# Designing a minibinder against the repressor MngR

The target is MngR, the mannosyl-D-glycerate transport/metabolism system repressor from Lactobacillales, possibly represented here by only part of the protein.

Target sequence: MKYKIERPLYQQIALKLAQQVADGTYEEGTKLHARSTLAQSFGVSAETTRKAVQVLDDLGIMESYHGSGTLVASKEKAQIYVRQFKDKETIENMRNNLLKSVDRQQKEWQNFGELLNELVAHTRQSYDLNSFLPYELEITEQAQHLDRTIADLNIWQATGATIVGLMHKEKMLVSPGPYVKIGKNDLIYFVGNEYSLQRMRDFFYK

The starting design, a 72-residue minibinder with three helices: NSISENASDEEILKVIEYQKGMYPAIRIFLEYFPDELLKELLSRLQKDKDNMTDFKKAMIKIVEDILEKNAQ

Predicted complex (target, then binder):
């Protein structure tokens, strides 16, 4: 689950304390246990507890007073912090779901490309498949933009061409992904209008 | 390779736009395939009905539309 974010322990404790202030478990003006007692109740180190309380002190939710005591200073600030944290977590979850969807789509395209590569390879043994493609462009050492990703190049915007295949080391990559780099000795297969071929040549060789 | 978990919003949007653009592009590419190859592709896409993803349904529809157009 590389797209799941884990919070440091002290932030988890700070959030739990803030939630207890926000929901009224600890009222404003309540003096909480010494940090050593809080550390014991949460099952964490004294250092973790200190960091958590410091976060809330910095936010004005709690105040430190002489010794190691802590005073609940503001229910309203605790409610704001809890709400903002939940909003941020919701946005992060939505982003992670979007990243998962992007990865799933990329896998589907890769599986489809492997299928097409298998069918194309069989057809090449029987027919000259190159006669079915409208345009191809050979990439040599003299080309510009070598070793840049397809996504970074914005080829559609520059040329009106859409890359549909890439011959890389004698293997056809159908629907090459946005992170694929175009290198020397590649053949680019693309579709477009009658002007797209010359614009592609100009993009890589002018 | 998968998109980085640390990718910027701009990088994510570029990937999404690229993935969206591949559907019309693959249709154009497949329109150049002979019907016998398109029929084999259709057969392979339909082979595992228990794993029929939305992606496979979209590809099947594209191939079927091309074959229907060619039959006219």
């Amino acid at each position: 689950m590389k797209y799941k974010i884990e919070r440091p322990l002290y932030q988890q404790i700070a959030l739990k304390l803030a939630q207890q202030v926000a929901d009224g478990t600890y009222e404003e003006g309540t003096k909480l246990h010494a940090r050593s007692t809080l550390a014991q109740s949460f099952g964490v180190s004294a250092e973790t507890t200190r960091k958590a309380v410091q976060v809330l002190d910095d936010l004005g939710i709690m105040e430190s007073y002489h010794g190691s005591g802590t005073l609940v200073a503001s229910k309203e600030k605790a409610q704001i912090y809890v709400r903002q944290f939940k909003d941020k977590e919701t946005i992060e979850n939505m982003r992670n779901n979007l990243l998962k969807s992007v990865d799933r789509q990329q896998k589907e395209w890769q599986n489809f490309g492997e299928l097409l590569n298998e069918l194309v390879a069989h057809t090449r043994q029987s027919y000259d498949l190159n006669s079915f493609l409208p345009y191809e462009l050979e990439i040599t050492e003299q080309a510009q933009h070598l070793d840049r990703t397809i996504a970074d190049l914005n080829i559609w915007q520059a040329t009106g061409a859409t890359i549909v295949g890439l011959m890389h080391k004698e293997k056809m990559l159908v629907s090459p992904g946005p992170y694929v780099k175009i290198g020397k000795n590649d053949l680019i297969y693309f579709v477009g209008n009658e002007y797209s071929l010359q614009r592609m040549r100009d993009f890589f060789y002018k | 390779n998968s998109i980085s978990e640390n990718a910027s919003d701009e990088e994510i949007l570029k990937v999404i736009e690229y993935q969206k653009g591949m559907y019309p592009a693959i249709r154009i590419f497949l329109e150049y395939f002979p019907d016998e190859l398109l029929k084999e592709l259709l057969s392979r896409l339909q082979k595992d009905k228990d794993n029929m993803t939305d992606f496979k349904k979209a590809m099947i529809k594209i191939v079927e539309d091309i074959l229907e157009k060619n039959a006219q």

The site follows a helical stretch of the target from R95 to T123, including Q105, W109 and F112. It extends to the loop around F132, strand residues such as V164 and V191, and the loop from S175 to Y179.

All structures and binding effects here are computed, and only experiments could confirm them. Each mutant is compared with the template, the best design so far, and all replacements are in the binder.

## 1. A7K

A7K, in the N-terminal loop, is predicted to be neutral. The lysine keeps the hydrogen bond to target R95, as expected for a backbone contact, and also reaches target Y179. The starting design remains the template.

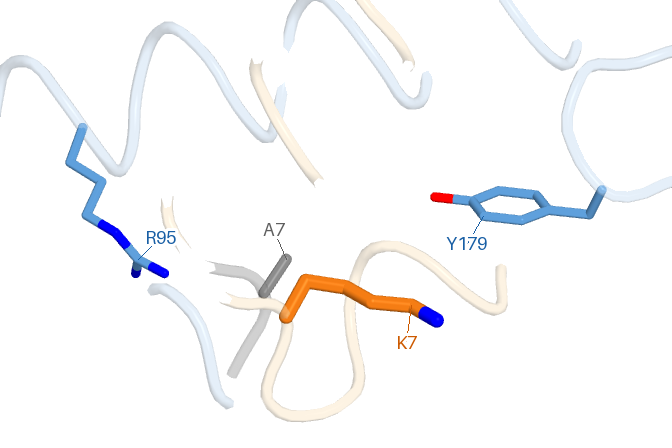
A7K with target R95 and Y179, showing the old side chain in gray, the new one in orange and target residues in blue. Each close-up shows one of several predicted models, with close polar atoms joined by dashes; the text follows the consensus of the predictions, so the two can differ.

## 2. L41A

With L41A in helix 2, the prediction hardly moves. Leucine nestles among target F112, L115, L116 and L119, whereas alanine only grazes L115 and L119. Neighboring hydrophobic residues may hold this patch well enough without it.

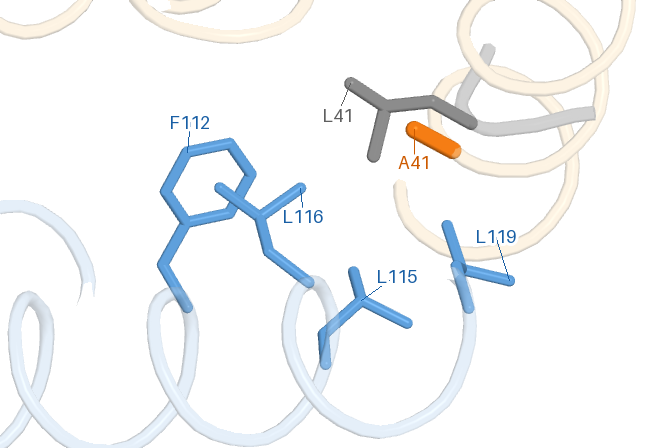
L41A with target F112, L115, L116 and L119.

## 3. I3F and N6F

I3F and N6F, both in the N-terminal loop, leave the design level in the prediction. Binder I3 has a backbone hydrogen bond to target Y3 and touches L99 and V102, while binder N6 skims target R95. Neither phenylalanine finds a lasting contact, suggesting that this loop contributes little.

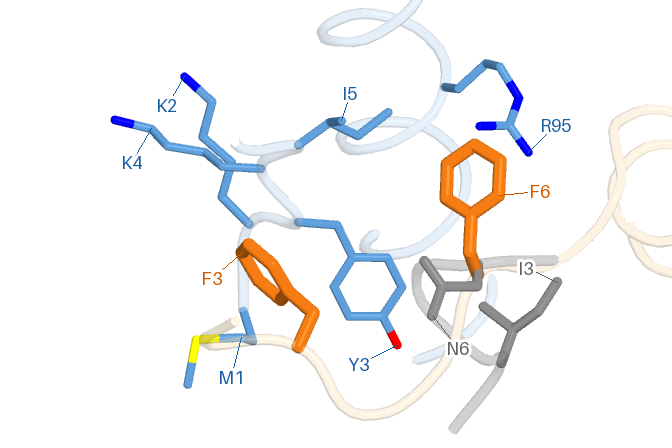
I3F and N6F with target M1 to I5 and R95, the old binder laid onto the new pose.

## 4. I3F and I28Y

Pairing I3F with I28Y in helix 1 brings no predicted change. Here binder F3 lies against target L99, V102 and Y179, and its backbone bonds to target D103 instead of Y3. The tyrosine touches target V191 as isoleucine does, so there appears to be room for a ring.

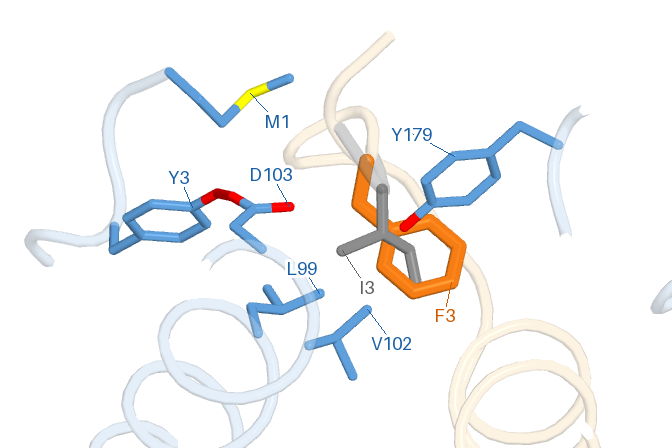
I3F with target M1, Y3, L99, V102, D103 and Y179.

## 5. D9Q

D9Q, in helix 1, is about as likely to bind as the template, by the model. Uncharged glutamine gives up the salt bridge to target R95 and makes no other steady contact. The bridge seems dispensable, as solvent-exposed charge pairs often are.

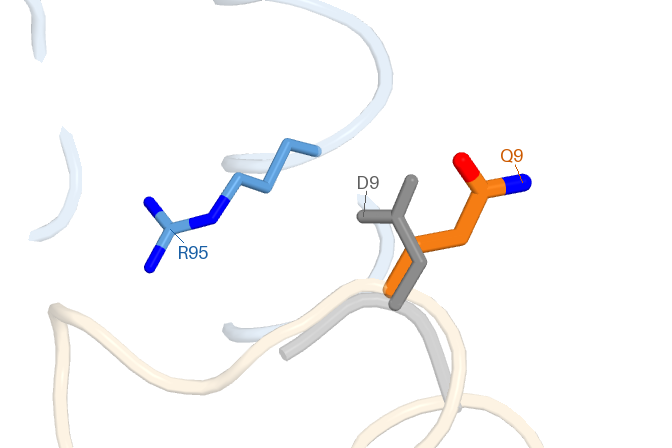
D9Q with target R95.

## 6. I28L and R44V

I28L in helix 1 and R44V in helix 2 are together predicted to be neutral. The leucine only brushes target V191. Valine retains arginine's contact with target L115 but cannot form its salt bridge to E118, which also looks optional.

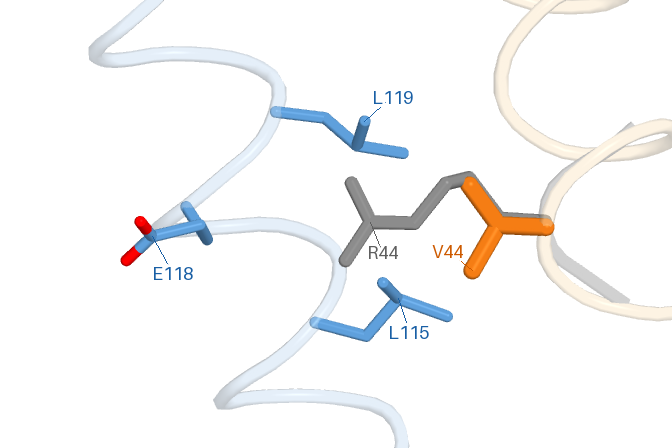
R44V with target L115, E118 and L119.

## 7. K39E and M59I

The mutant with K39E in helix 2 and M59I in helix 3 ties with the template in the prediction. The charge reversal falls at a position with no steady target contact. Isoleucine keeps methionine's contact with target F112 and adds W109, but binder L45 loses F112, perhaps an even trade.

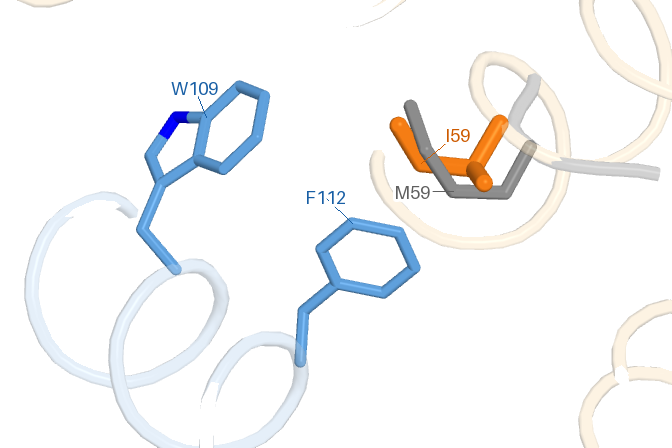
M59I with target W109 and F112.

## 8. I3F and M22R

Combining I3F with M22R in helix 1 gives a predicted gain. Binder F3 loses the isoleucine's contacts. Methionine rests against target W109 and S175; arginine keeps W109 and hydrogen-bonds to both the side chain and backbone of S175.

Arginine's long stem and polar tip suit an aromatic ring beside a polar loop. That is a plausible source of the gain, although M22R is never tested alone. Both replacements enter the template.

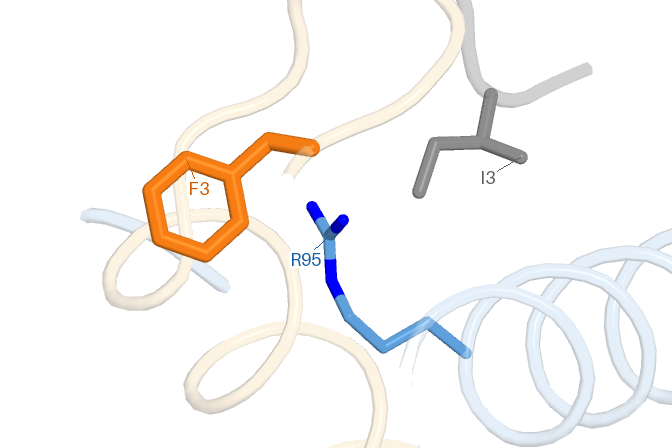
I3F with target R95, the old binder laid onto the new pose.

## 9. A7K

On the new template, A7K is again predicted to be neutral. This time the loop residue loses its backbone bond to target R95 and gains nothing, further evidence that this anchor matters little.

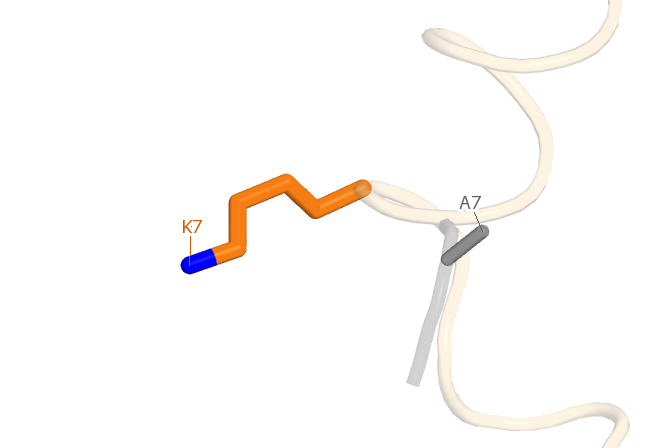
A7K, the old binder laid onto the new pose, with no target residue close enough to draw.

## 10. I26V

I26V, in helix 1, comes out behind in the prediction. Valine still touches target W109 and F112, but with one carbon fewer it probably fills the space less well. Binder R22 also loses its bond to the side chain of target S175. The template keeps isoleucine.

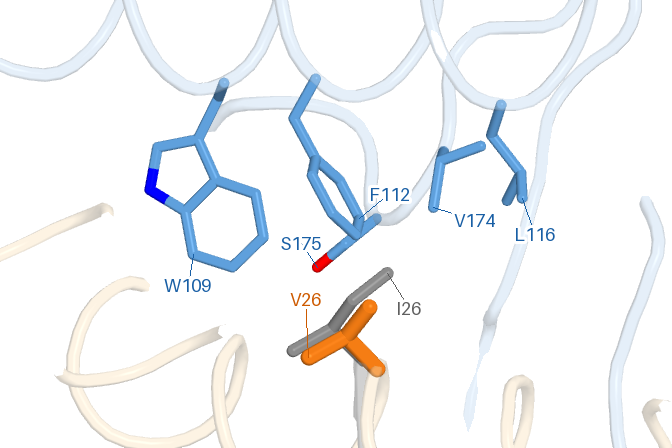
I26V with target W109, F112, L116, V174 and S175.

## 11. N1D and Y23D

With N1D at the N-terminus and Y23D in helix 1, the modelled interface deteriorates sharply. Binder D1 picks up a contact with target Y179 that asparagine lacks. Binder Y23 hydrogen-bonds to target Q105 and leans on W109, while D23 loses the bond and scarcely reaches the ring. Swapping that aromatic for a short, charged group is the likelier cause, though the replacements are not separated.

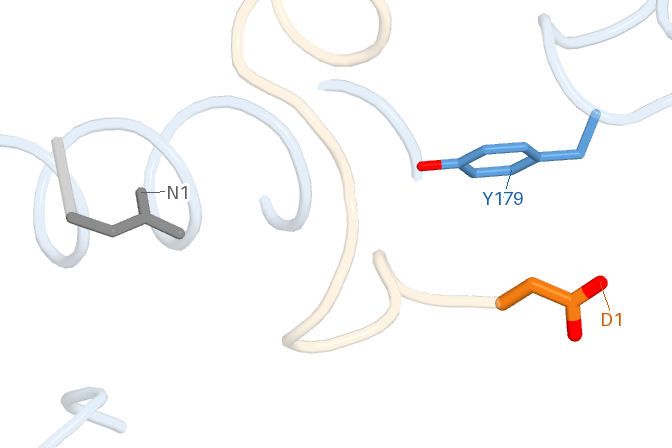
N1D with target Y179, the old binder laid onto the new pose.

## 12. R22K and L37Y

R22K in helix 1 with L37Y in helix 2 produces a large predicted loss. Lysine keeps the charge and the contact with target W109, but not the hydrogen bonds to S175. Tyrosine retains target T123 and trades L119 for a contact and hydrogen bond with Y127. Arginine's branched tip may be needed for the loop, but either replacement could be responsible.

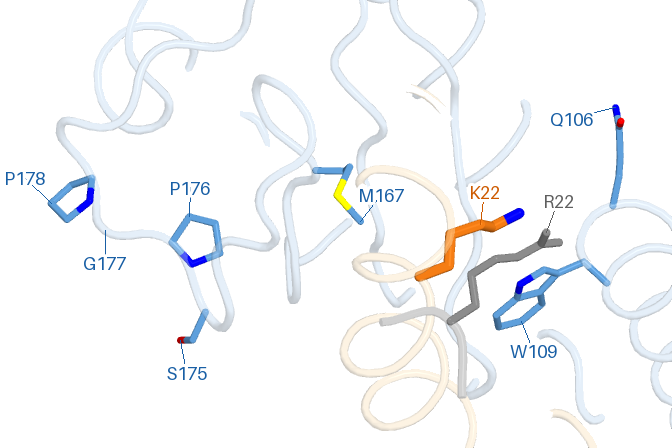
R22K with target Q106, W109, M167 and S175 to P178.

## 13. E17A

E17A, in helix 1, is predicted to be beneficial. Neither side chain has a steady target contact, so the contacts do not explain the gain. Alanine favors helices and might stabilize this one. The mutant becomes the template.

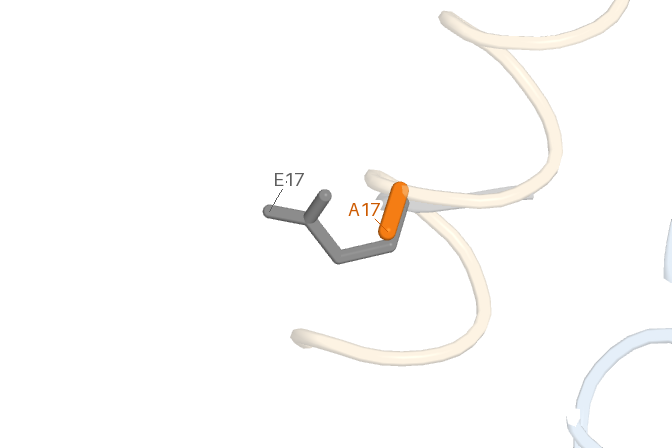
E17A, with no target residue close enough to draw.

## 14. L30F and F55M

L30F in helix 1 and F55M in helix 3 make the design much less likely to bind, by the model. Binder F30 adds target F112 to leucine's contact with L116, and M55 touches target E108, W109 and F112 just as F55 does. These contacts offer no clear explanation. Crowding at position 30 or the missing ring at 55 could spoil the fit.

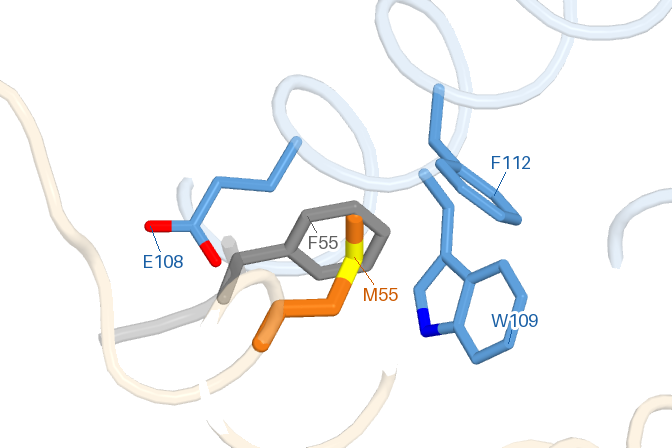
F55M with target E108, W109 and F112.

## 15. F29D and Y32A

F29D and Y32A, both in helix 1, come out far behind in the prediction. Binder F29 covers target L133, V164 and V174, and binder Y32 meets target F132 and V191. Neither new residue holds a contact, and the pose shifts. This hydrophobic surface probably needs large nonpolar partners, though each replacement's share is unknown.

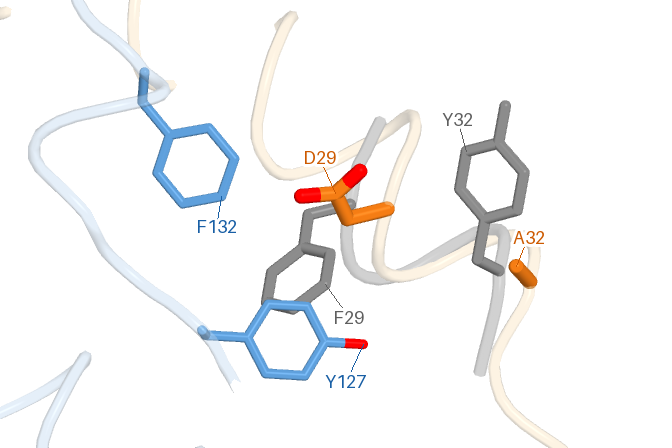
F29D and Y32A with target Y127 and F132, the old binder laid onto the new pose.

## 16. L30Y and Y32E

For L30Y with Y32E, also in helix 1, the predicted loss is large. Binder Y30 reaches target F112 as well as L116, while E32 keeps target F132 but loses V191. Both rings tried at position 30, and both substitutes for binder Y32, occur in much poorer mutants. Excess bulk and lost aromatic cover are each plausible, but neither is isolated.

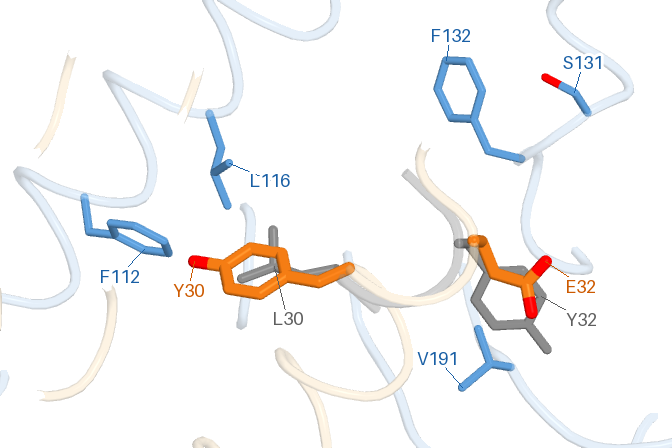
L30Y and Y32E with target F112, L116, S131, F132 and V191.

## 17. Y18F

Y18F, in helix 1, is predicted to be strongly deleterious. The ring still meets target I150, A151, G177 and P178, but loses its contact with P176 and the hydrogen bond to that residue's backbone. Only a hydroxyl is removed, which suggests that this bond anchors the binder to the loop.

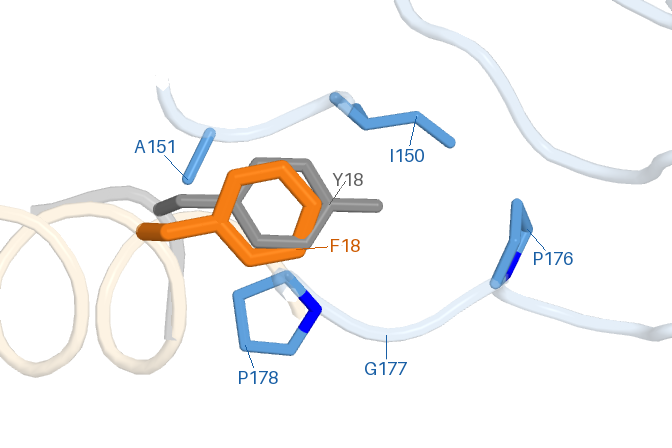
Y18F with target I150, A151, P176, G177 and P178.

## The resulting design

The best design is the template from mutant 13, carrying I3F, E17A and M22R. It comes out far ahead of the start in the prediction, with a confidently modelled interface.

Final sequence: NSFSENASDEEILKVIAYQKGRYPAIRIFLEYFPDELLKELLSRLQKDKDNMTDFKKAMIKIVEDILEKNAQ

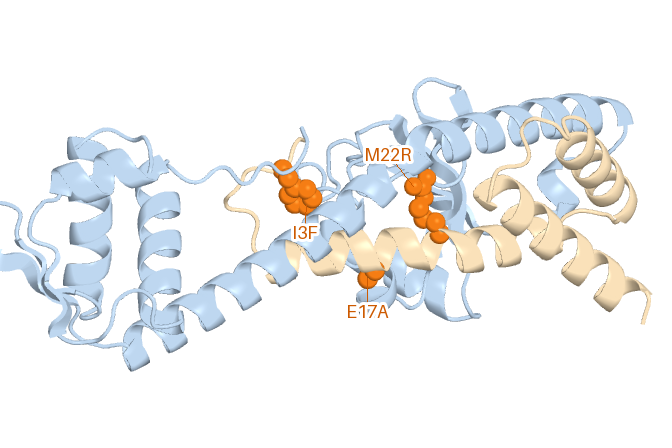
The final complex, with the target in pale blue, the binder in pale orange and the side chains that differ from the start as orange spheres.

## What this target wants

The predictions favor an interface carried by helix 1. Single replacements give the clearest evidence: tyrosine at binder position 18 to hydrogen-bond to target P176, isoleucine rather than valine at 26 against target W109 and F112, and alanine rather than glutamate at 17, away from the contacts.

Paired replacements point less firmly to arginine at binder position 22 for target S175, tyrosine at 23 for Q105 and W109, and aromatics at 29 and 32 for the hydrophobic surface around F132 and V164. They also favor keeping binder L30, L37 and F55.

The binder's N-terminal loop, positions 28, 39, 41 and 59, and the salt bridges from D9 and R44 tolerate the changes tried. The predictions argue against removing the hydrogen bonds to the target's S175–P176 loop, placing acidic or small residues on its hydrophobic patches, and putting a ring at binder position 30.